Mutating a nanobody against a MerR-type protein

A helix-borne tryptophan is the most distinctive residue of this site on the target, a bacterial HTH merR-type domain-containing protein. The site also includes both ends of the target chain.

Target sequence: MSKCMIESKPMVDPAGVYSVKRTCAKLEISYKTLRSYRMKGLIQPMNPTTSRRLKYTGQSILDCWSKICLL

Starting nanobody: QLQLQESGPGLVKPSETLSLTCTVSGGSVSSSGTWNGWIRQPPGKGLEWIGHIDDSGRTSYNPSLENRVTISVDTSKNQFSLKLSSVTAADTAVYYCARLSVSSKTGRASSVRGQGTLVTVSS

Modelled complex:
């Protein structure tokens, strides 16, 4: 029996820009989990990881979601 | 009921290309709202995402593998495939095909995974 951590496709604008907080809300995950996904290469911010505030595109959120659902 | 079945050689020589096929039954490989892809699990390690192809033909690959990976669809055979070039012993793993579907009616996601096939890279 296959499982998906997120029951529904995130409601995002693929071209939109999302803060860490909003990214976590859209993926229904904790900040710790998002950091883990980033360290594993499942999602990449649109700005350098040395930046004070990381940002994610809506498309990157969708791509992350699809990868997690397949795992 | 939708099912996925992996097929392909279980033994591949180093430097050659690993080639696997996933046959979809109980549904179309190219249905709207779907992603079809591959994951693997090396011995004693966790699952690793390899890549997927969505219903518009857009591919996405694990950056650590992307220069060696190709995923494609053959709609006439209702199959999708994985080719991983220039393999080494590090590519020994159980390979699974997997599919994510999103219902256009309810928006709910579901996934299915094949049984897995061991591919050993050895001289």
């Amino acid at each position: 029996m296959s499982k998906c951590m997120i029951e529904s496709k995130p409601m995002v604008d693929p071209a939109g820009v999302y803060s860490v907080k909003r990214t976590c809300a859209k993926l229904e995950i904790s900040y710790k989990t998002l950091r883990s996904y980033r360290m594993k290469g499942l999602i990449q911010p649109m700005n350098p990881t040395t930046s004070r505030r990381l940002k994610y595109t809506g498309q990157s959120i969708l791509d992350c979601w699809s990868k997690i659902c397949l795992l | 009921q939708l099912q996925l079945q992996e097929s392909g050689p279980g033994l591949v020589k180093p430097s050659e290309t690993l080639s696997l096929t996933c046959t979809v039954s109980g549904g179309s490989v190219s249905s709207s709202g779907t992603w079809n892809g591959w994951i693997r699990q090396p011995p004693g390690k966790g699952l690793e995402w390899i890549g997927h192809i969505d219903d518009s033909g857009r591919t996405s690959y694990n950056p650590s593998l992307e220069n060696r990976v190709t995923i494609s669809v053959d709609t006439s055979k209702n199959q999708f495939s994985l080719k991983l070039s220039s393999v080494t012993a590090a590519d020994t793993a159980v390979y699974y095909c997997a599919r994510l579907s999103v219902s256009s009616k309810t928006g709910r996601a579901s996934s299915v995974r094949g049984q897995g096939t061991l591919v050993t890279v050895s001289s």

All structures and outcomes here come from computed predictions, not from measurement. Numbering runs sequentially along each chain rather than by an antibody scheme, making that target tryptophan W65. Each design mutates the parent sequence, meaning the best nanobody so far.

Design 1. Problem: In CDR3, A98 grazes target L70. A98F: keep or toss, going by predicted binding? Solution: Toss; predicted binding worsens sharply. No reliable pose emerges, perhaps because a ring needs more room than alanine's methyl group occupies.

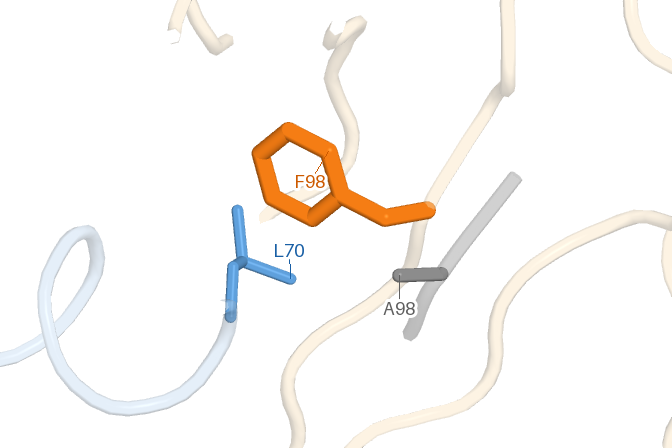
A98F beside target L70, with the old side chain gray, the new one orange and the target blue. Dashes in these pictures mark polar contacts in a single prediction; the text follows the consensus of the predictions, so the two can differ.

Design 2. Problem: In CDR3, R108 lightly brushes target E7. Is the R108K variant predicted to strengthen or weaken binding? Solution: Neither; predicted binding stays about the same. Lysine preserves the positive charge and the faint contact, although binder S111 loses its hydrogen bond to target C69.

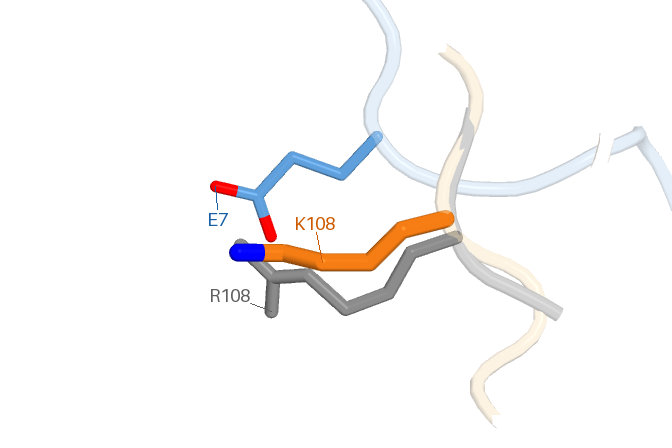
R108K beside target E7.

Design 3. Problem: In CDR3, S111 hydrogen-bonds to the backbone of target C69 and, through its own backbone, to target S2. Following S111Y, how does the binder compare with the parent sequence? Solution: It is predicted to bind far worse. Its placement becomes uncertain, suggesting that tyrosine cannot fit serine's small polar niche.

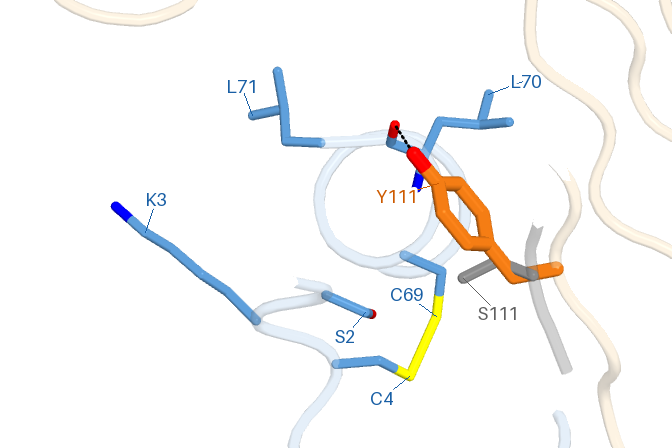
S111Y among target S2, K3, C4, C69, L70 and L71.

Design 4. Problem: In CDR3, V102 rests against target W65. V102P: keep or toss? Solution: Toss; predicted binding worsens. The complex cannot be modelled confidently. Proline restricts the backbone and may distort the loop facing the tryptophan.

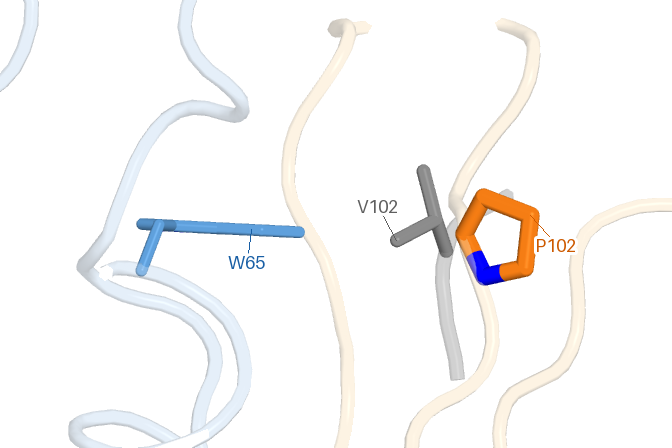
V102P beside target W65.

Design 5. Problem: In CDR3, G107 skims target E7, S8 and K9. Should G107Y strengthen or weaken predicted binding? Solution: Neither; it is about unchanged. Y107 forms a backbone-to-backbone hydrogen bond with target K9, and binder V112 meets target M1. Neither contact involves the new ring, and they bring no clear benefit.

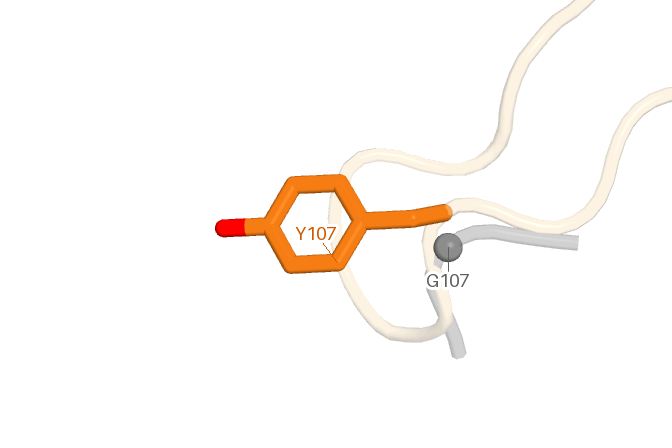
G107Y, with no target residue close enough to draw.

Design 6. Problem: In CDR2, S60 just reaches target K67. Following S60W, how does the binder compare with its parent? Solution: It is expected to bind worse. No dependable pose is found, and tryptophan may be too bulky here.

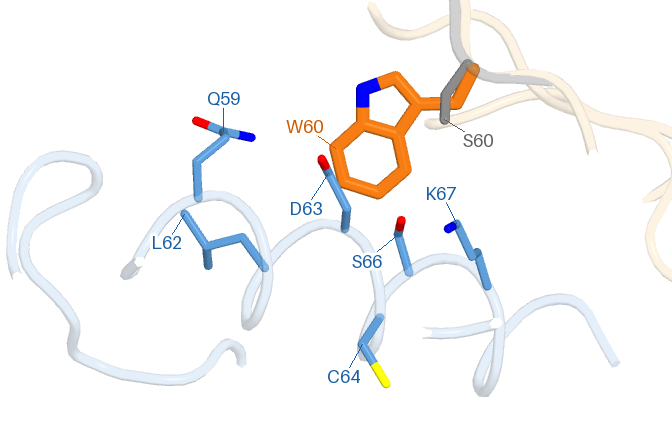
S60W laid onto the parent's pose, near target residues including D63, S66 and K67.

Design 7. Problem: In CDR1, W35 lies against target W65 and S66. W35H: keep or toss? Solution: Either; predicted binding is about the same, and the parent stays. H35 only grazes target S66 and L70, and binder H52 loses its hydrogen bond to target S66. New hydrogen bonds, from binder G107 and S111 to the backbones of target K9 and C4 respectively, may compensate.

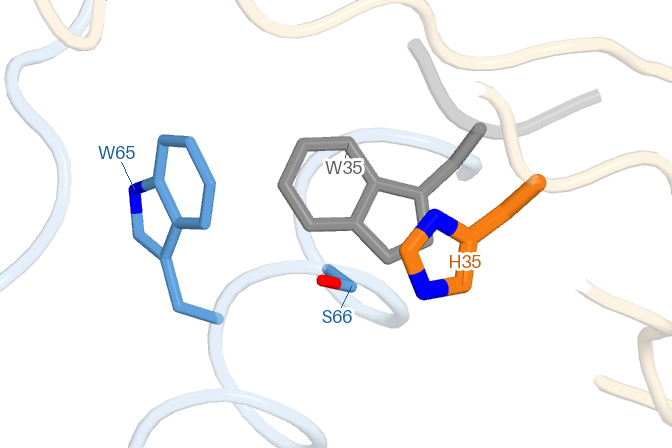
W35H beside target W65 and S66.

Design 8. Problem: In CDR3, L100 nestles among target W65, S66, C69 and L70. Is L100Q predicted to strengthen or weaken binding? Solution: Predicted to weaken it greatly. The binder has no convincing placement, plausibly because a polar amide suits this largely nonpolar patch poorly.

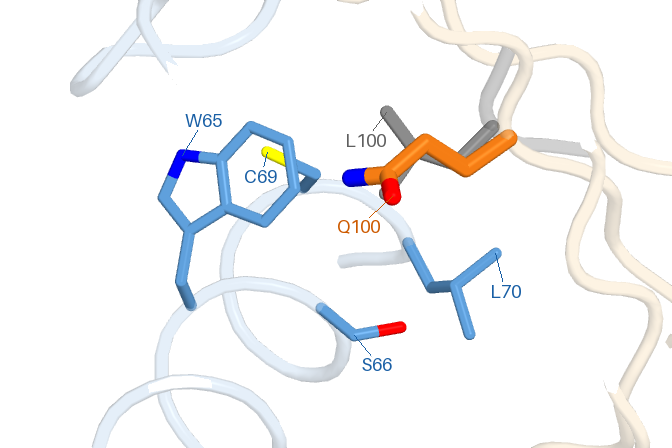
L100Q among target W65, S66, C69 and L70.

Design 9. Problem: L100Y replaces the same leucine on the patch around target W65. How does this binder compare with its parent? Solution: Its computed binding is far worse. The pose is again unresolved. Tyrosine offers plenty of nonpolar surface, so size and shape probably matter too.

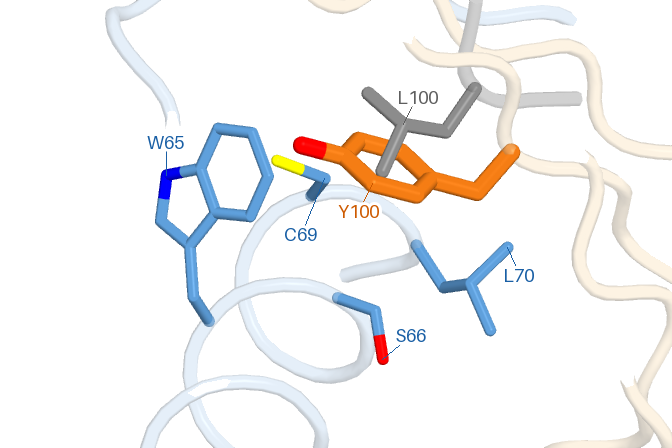
L100Y among target W65, S66, C69 and L70.

Design 10. Problem: Binder S111 links target S2 and C69 through hydrogen bonds. S111G: keep or toss? Solution: Toss; predicted binding declines. No trustworthy pose results. Glycine removes the hydroxyl and loosens the backbone, and either could account for the loss.

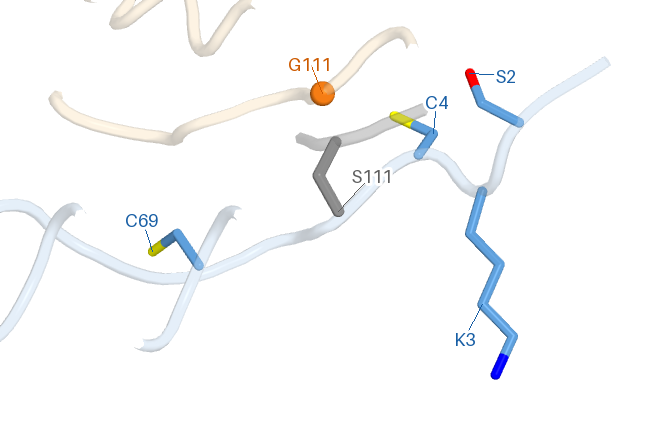
S111G among target S2, K3, C4 and C69.

Design 11. Problem: Binder W35 leans on target W65 and S66. Is W35L predicted to strengthen or weaken binding? Solution: Predicted to strengthen it, and this becomes the parent sequence. L35 brushes target S66 and L70, binder G107 gains a backbone hydrogen bond with target K9, and binder H52 loses its bond to target S66. Histidine produces these shifts too, so the contacts do not explain the gain. Leucine's nonpolar character may be a better match beside target L70.

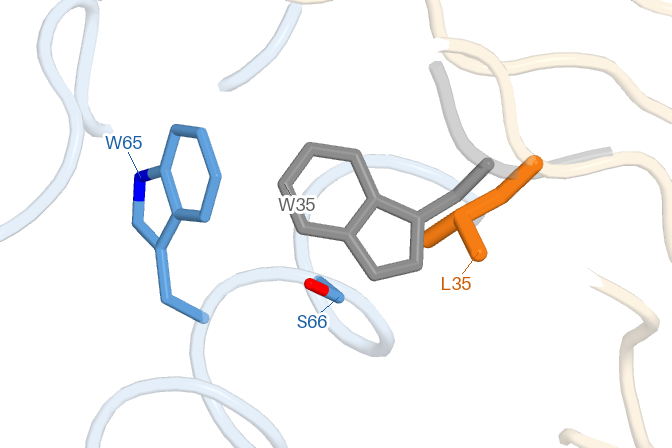
W35L beside target W65 and S66.

Design 12. Problem: In the new parent, S60 has no consistent target contact. Following S60L, how does the binder compare? Solution: It is predicted to bind far better, and the parent sequence now carries W35L+S60L. L60 settles against target D63. Leucine cannot pair with that charge, so it probably helps by filling a gap beside the helix without the bulk of an aromatic ring.

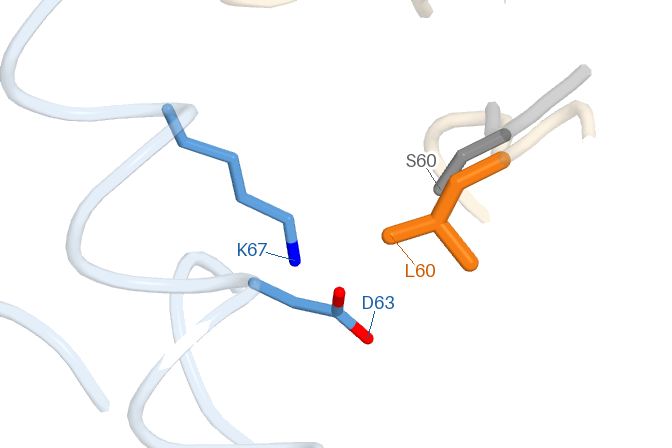
S60L beside target D63 and K67.

Design 13. Problem: Binder R108 now grazes target E7 and S8. R108K in this parent: keep or toss? Solution: Either; predicted binding is essentially unaffected, and arginine stays. Lysine faintly contacts target E7, suggesting a peripheral position where both positive side chains serve.

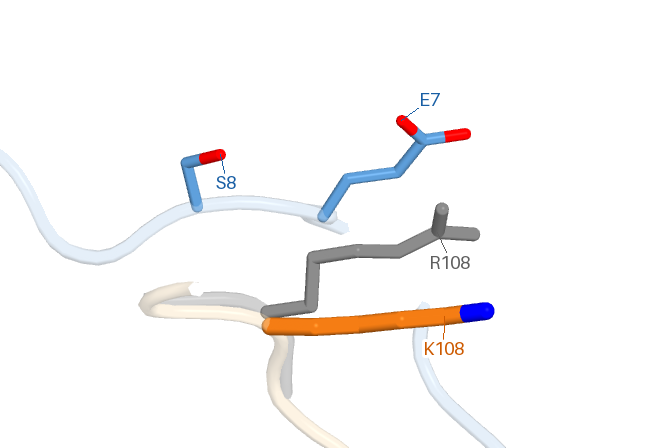
R108K beside target E7 and S8.

Design 14. Problem: In CDR3, T106 makes marginal contact with target S8. Should T106N strengthen or weaken predicted binding? Solution: Neither; it holds about level, and the parent stands. Asparagine keeps the same light touch, so this swap of small polar residues probably alters little.

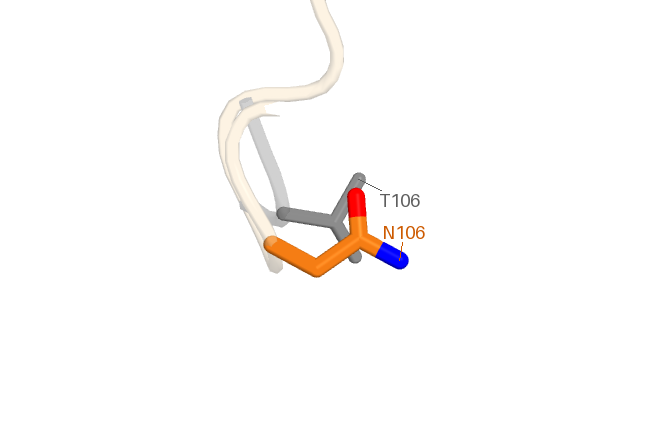
T106N, with no target residue near enough to show.

Design 15. Problem: Binder L100 now sits against target W65, S66 and C69. Following L100S, how does the binder compare with its parent? Solution: It is modelled as binding worse. Serine only skims target C69 and L70, and seems too short and polar to cover the patch.

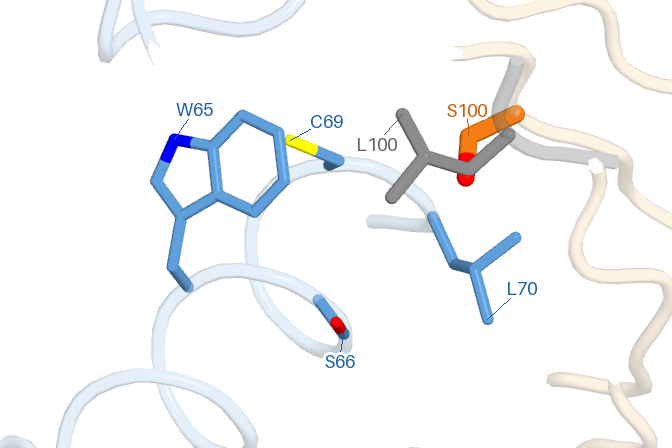
L100S among target W65, S66, C69 and L70.

Design 16. Problem: Binder A98 still scarcely reaches target L70. A98W: keep or toss? Solution: Toss; predicted binding falls steeply. Tryptophan does press against target L70, but framework I39 loses contact with target L71, and binder S111 loses its hydrogen bond to target C69. The added bulk appears to displace the target's C-terminal end.

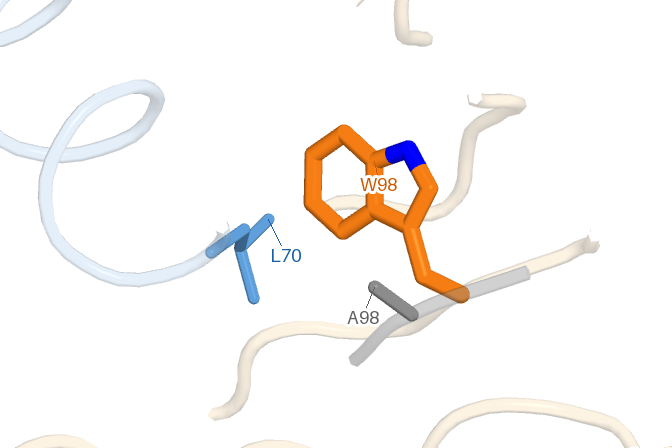
A98W beside target L70.

Design 17. Problem: Binder L100 covers target W65, S66 and C69. Is L100D predicted to strengthen or weaken binding? Solution: Predicted to weaken it severely. No credible pose remains, likely because burying a carboxylate against nonpolar groups strips away its water without supplying a countercharge.

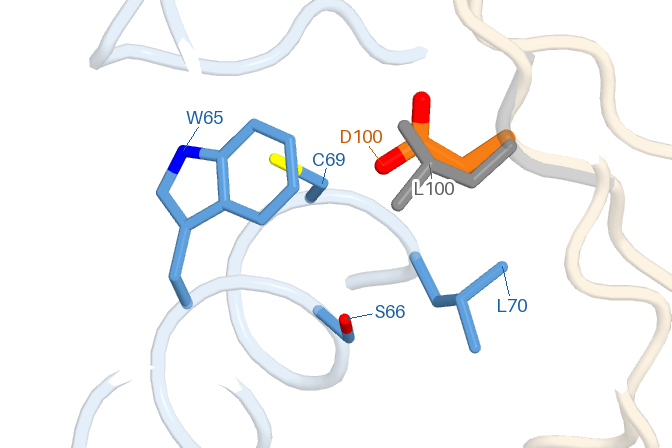
L100D laid onto the parent's pose, among target W65, S66, C69 and L70.

Design 18. Problem: Binder L60 rests on target D63. Following L60F, how does the binder compare with its parent? Solution: It is expected to bind far worse. Its position on the target becomes uncertain. Together with S60W in the earlier parent, this suggests a space that admits a branched chain but not a rigid ring.

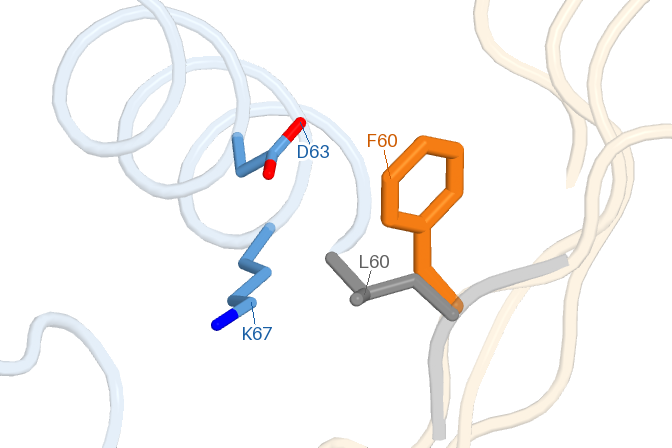
L60F laid onto the parent's pose, beside target D63 and K67.

Design 19. Problem: In CDR2, R58 forms a salt bridge with target D63. R58L: keep or toss? Solution: Toss; predicted binding is much worse. The binder adopts a different pose, with L58 against target K32. The lost charge pair probably helps to orient the nanobody.

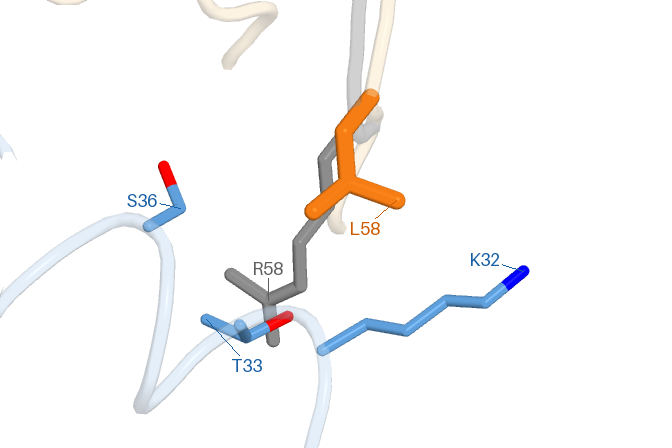
R58L with the old binder laid onto the new pose, near target K32, T33 and S36.

The best design overall is W35L+S60L. It is predicted to bind far better than the starting nanobody, and its interface is modelled with moderate confidence.

Final sequence: QLQLQESGPGLVKPSETLSLTCTVSGGSVSSSGTLNGWIRQPPGKGLEWIGHIDDSGRTLYNPSLENRVTISVDTSKNQFSLKLSSVTAADTAVYYCARLSVSSKTGRASSVRGQGTLVTVSS

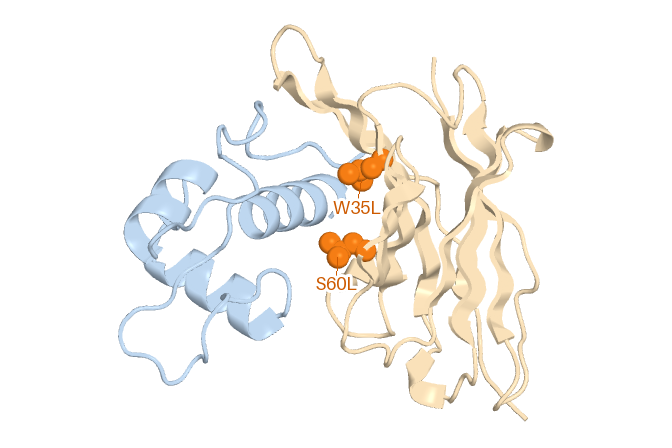
The final complex, target pale blue and binder pale orange, with the W35L+S60L side chains as orange spheres.

The predictions favor a binder that covers the target's W65, C69 and L70 patch with medium-sized nonpolar side chains. Leucine at binder position 100 outperforms every replacement tried, valine at 102 rests on target W65, and leucine at 35 lies against target L70 in the final model, as does binder H52. Framework I39 and W49 meet target L71, though these two and H52 are untested. At target D63, the predictions favor arginine at binder position 58 for a salt bridge, with leucine at 60 alongside.

Elsewhere in CDR3, they favor a small alanine at 98 and a hydrogen-bonding serine at 111. Binder G107 and A109 pair backbone to backbone with target K9 and E7, while the side-chain swaps tried at 106 to 108 make little difference. The binder changes to avoid, as modelled, are aromatic rings at 60, 98, 100 and 111, polar or charged residues at 100, proline at 102, glycine at 111, and trading the charge at 58 for leucine.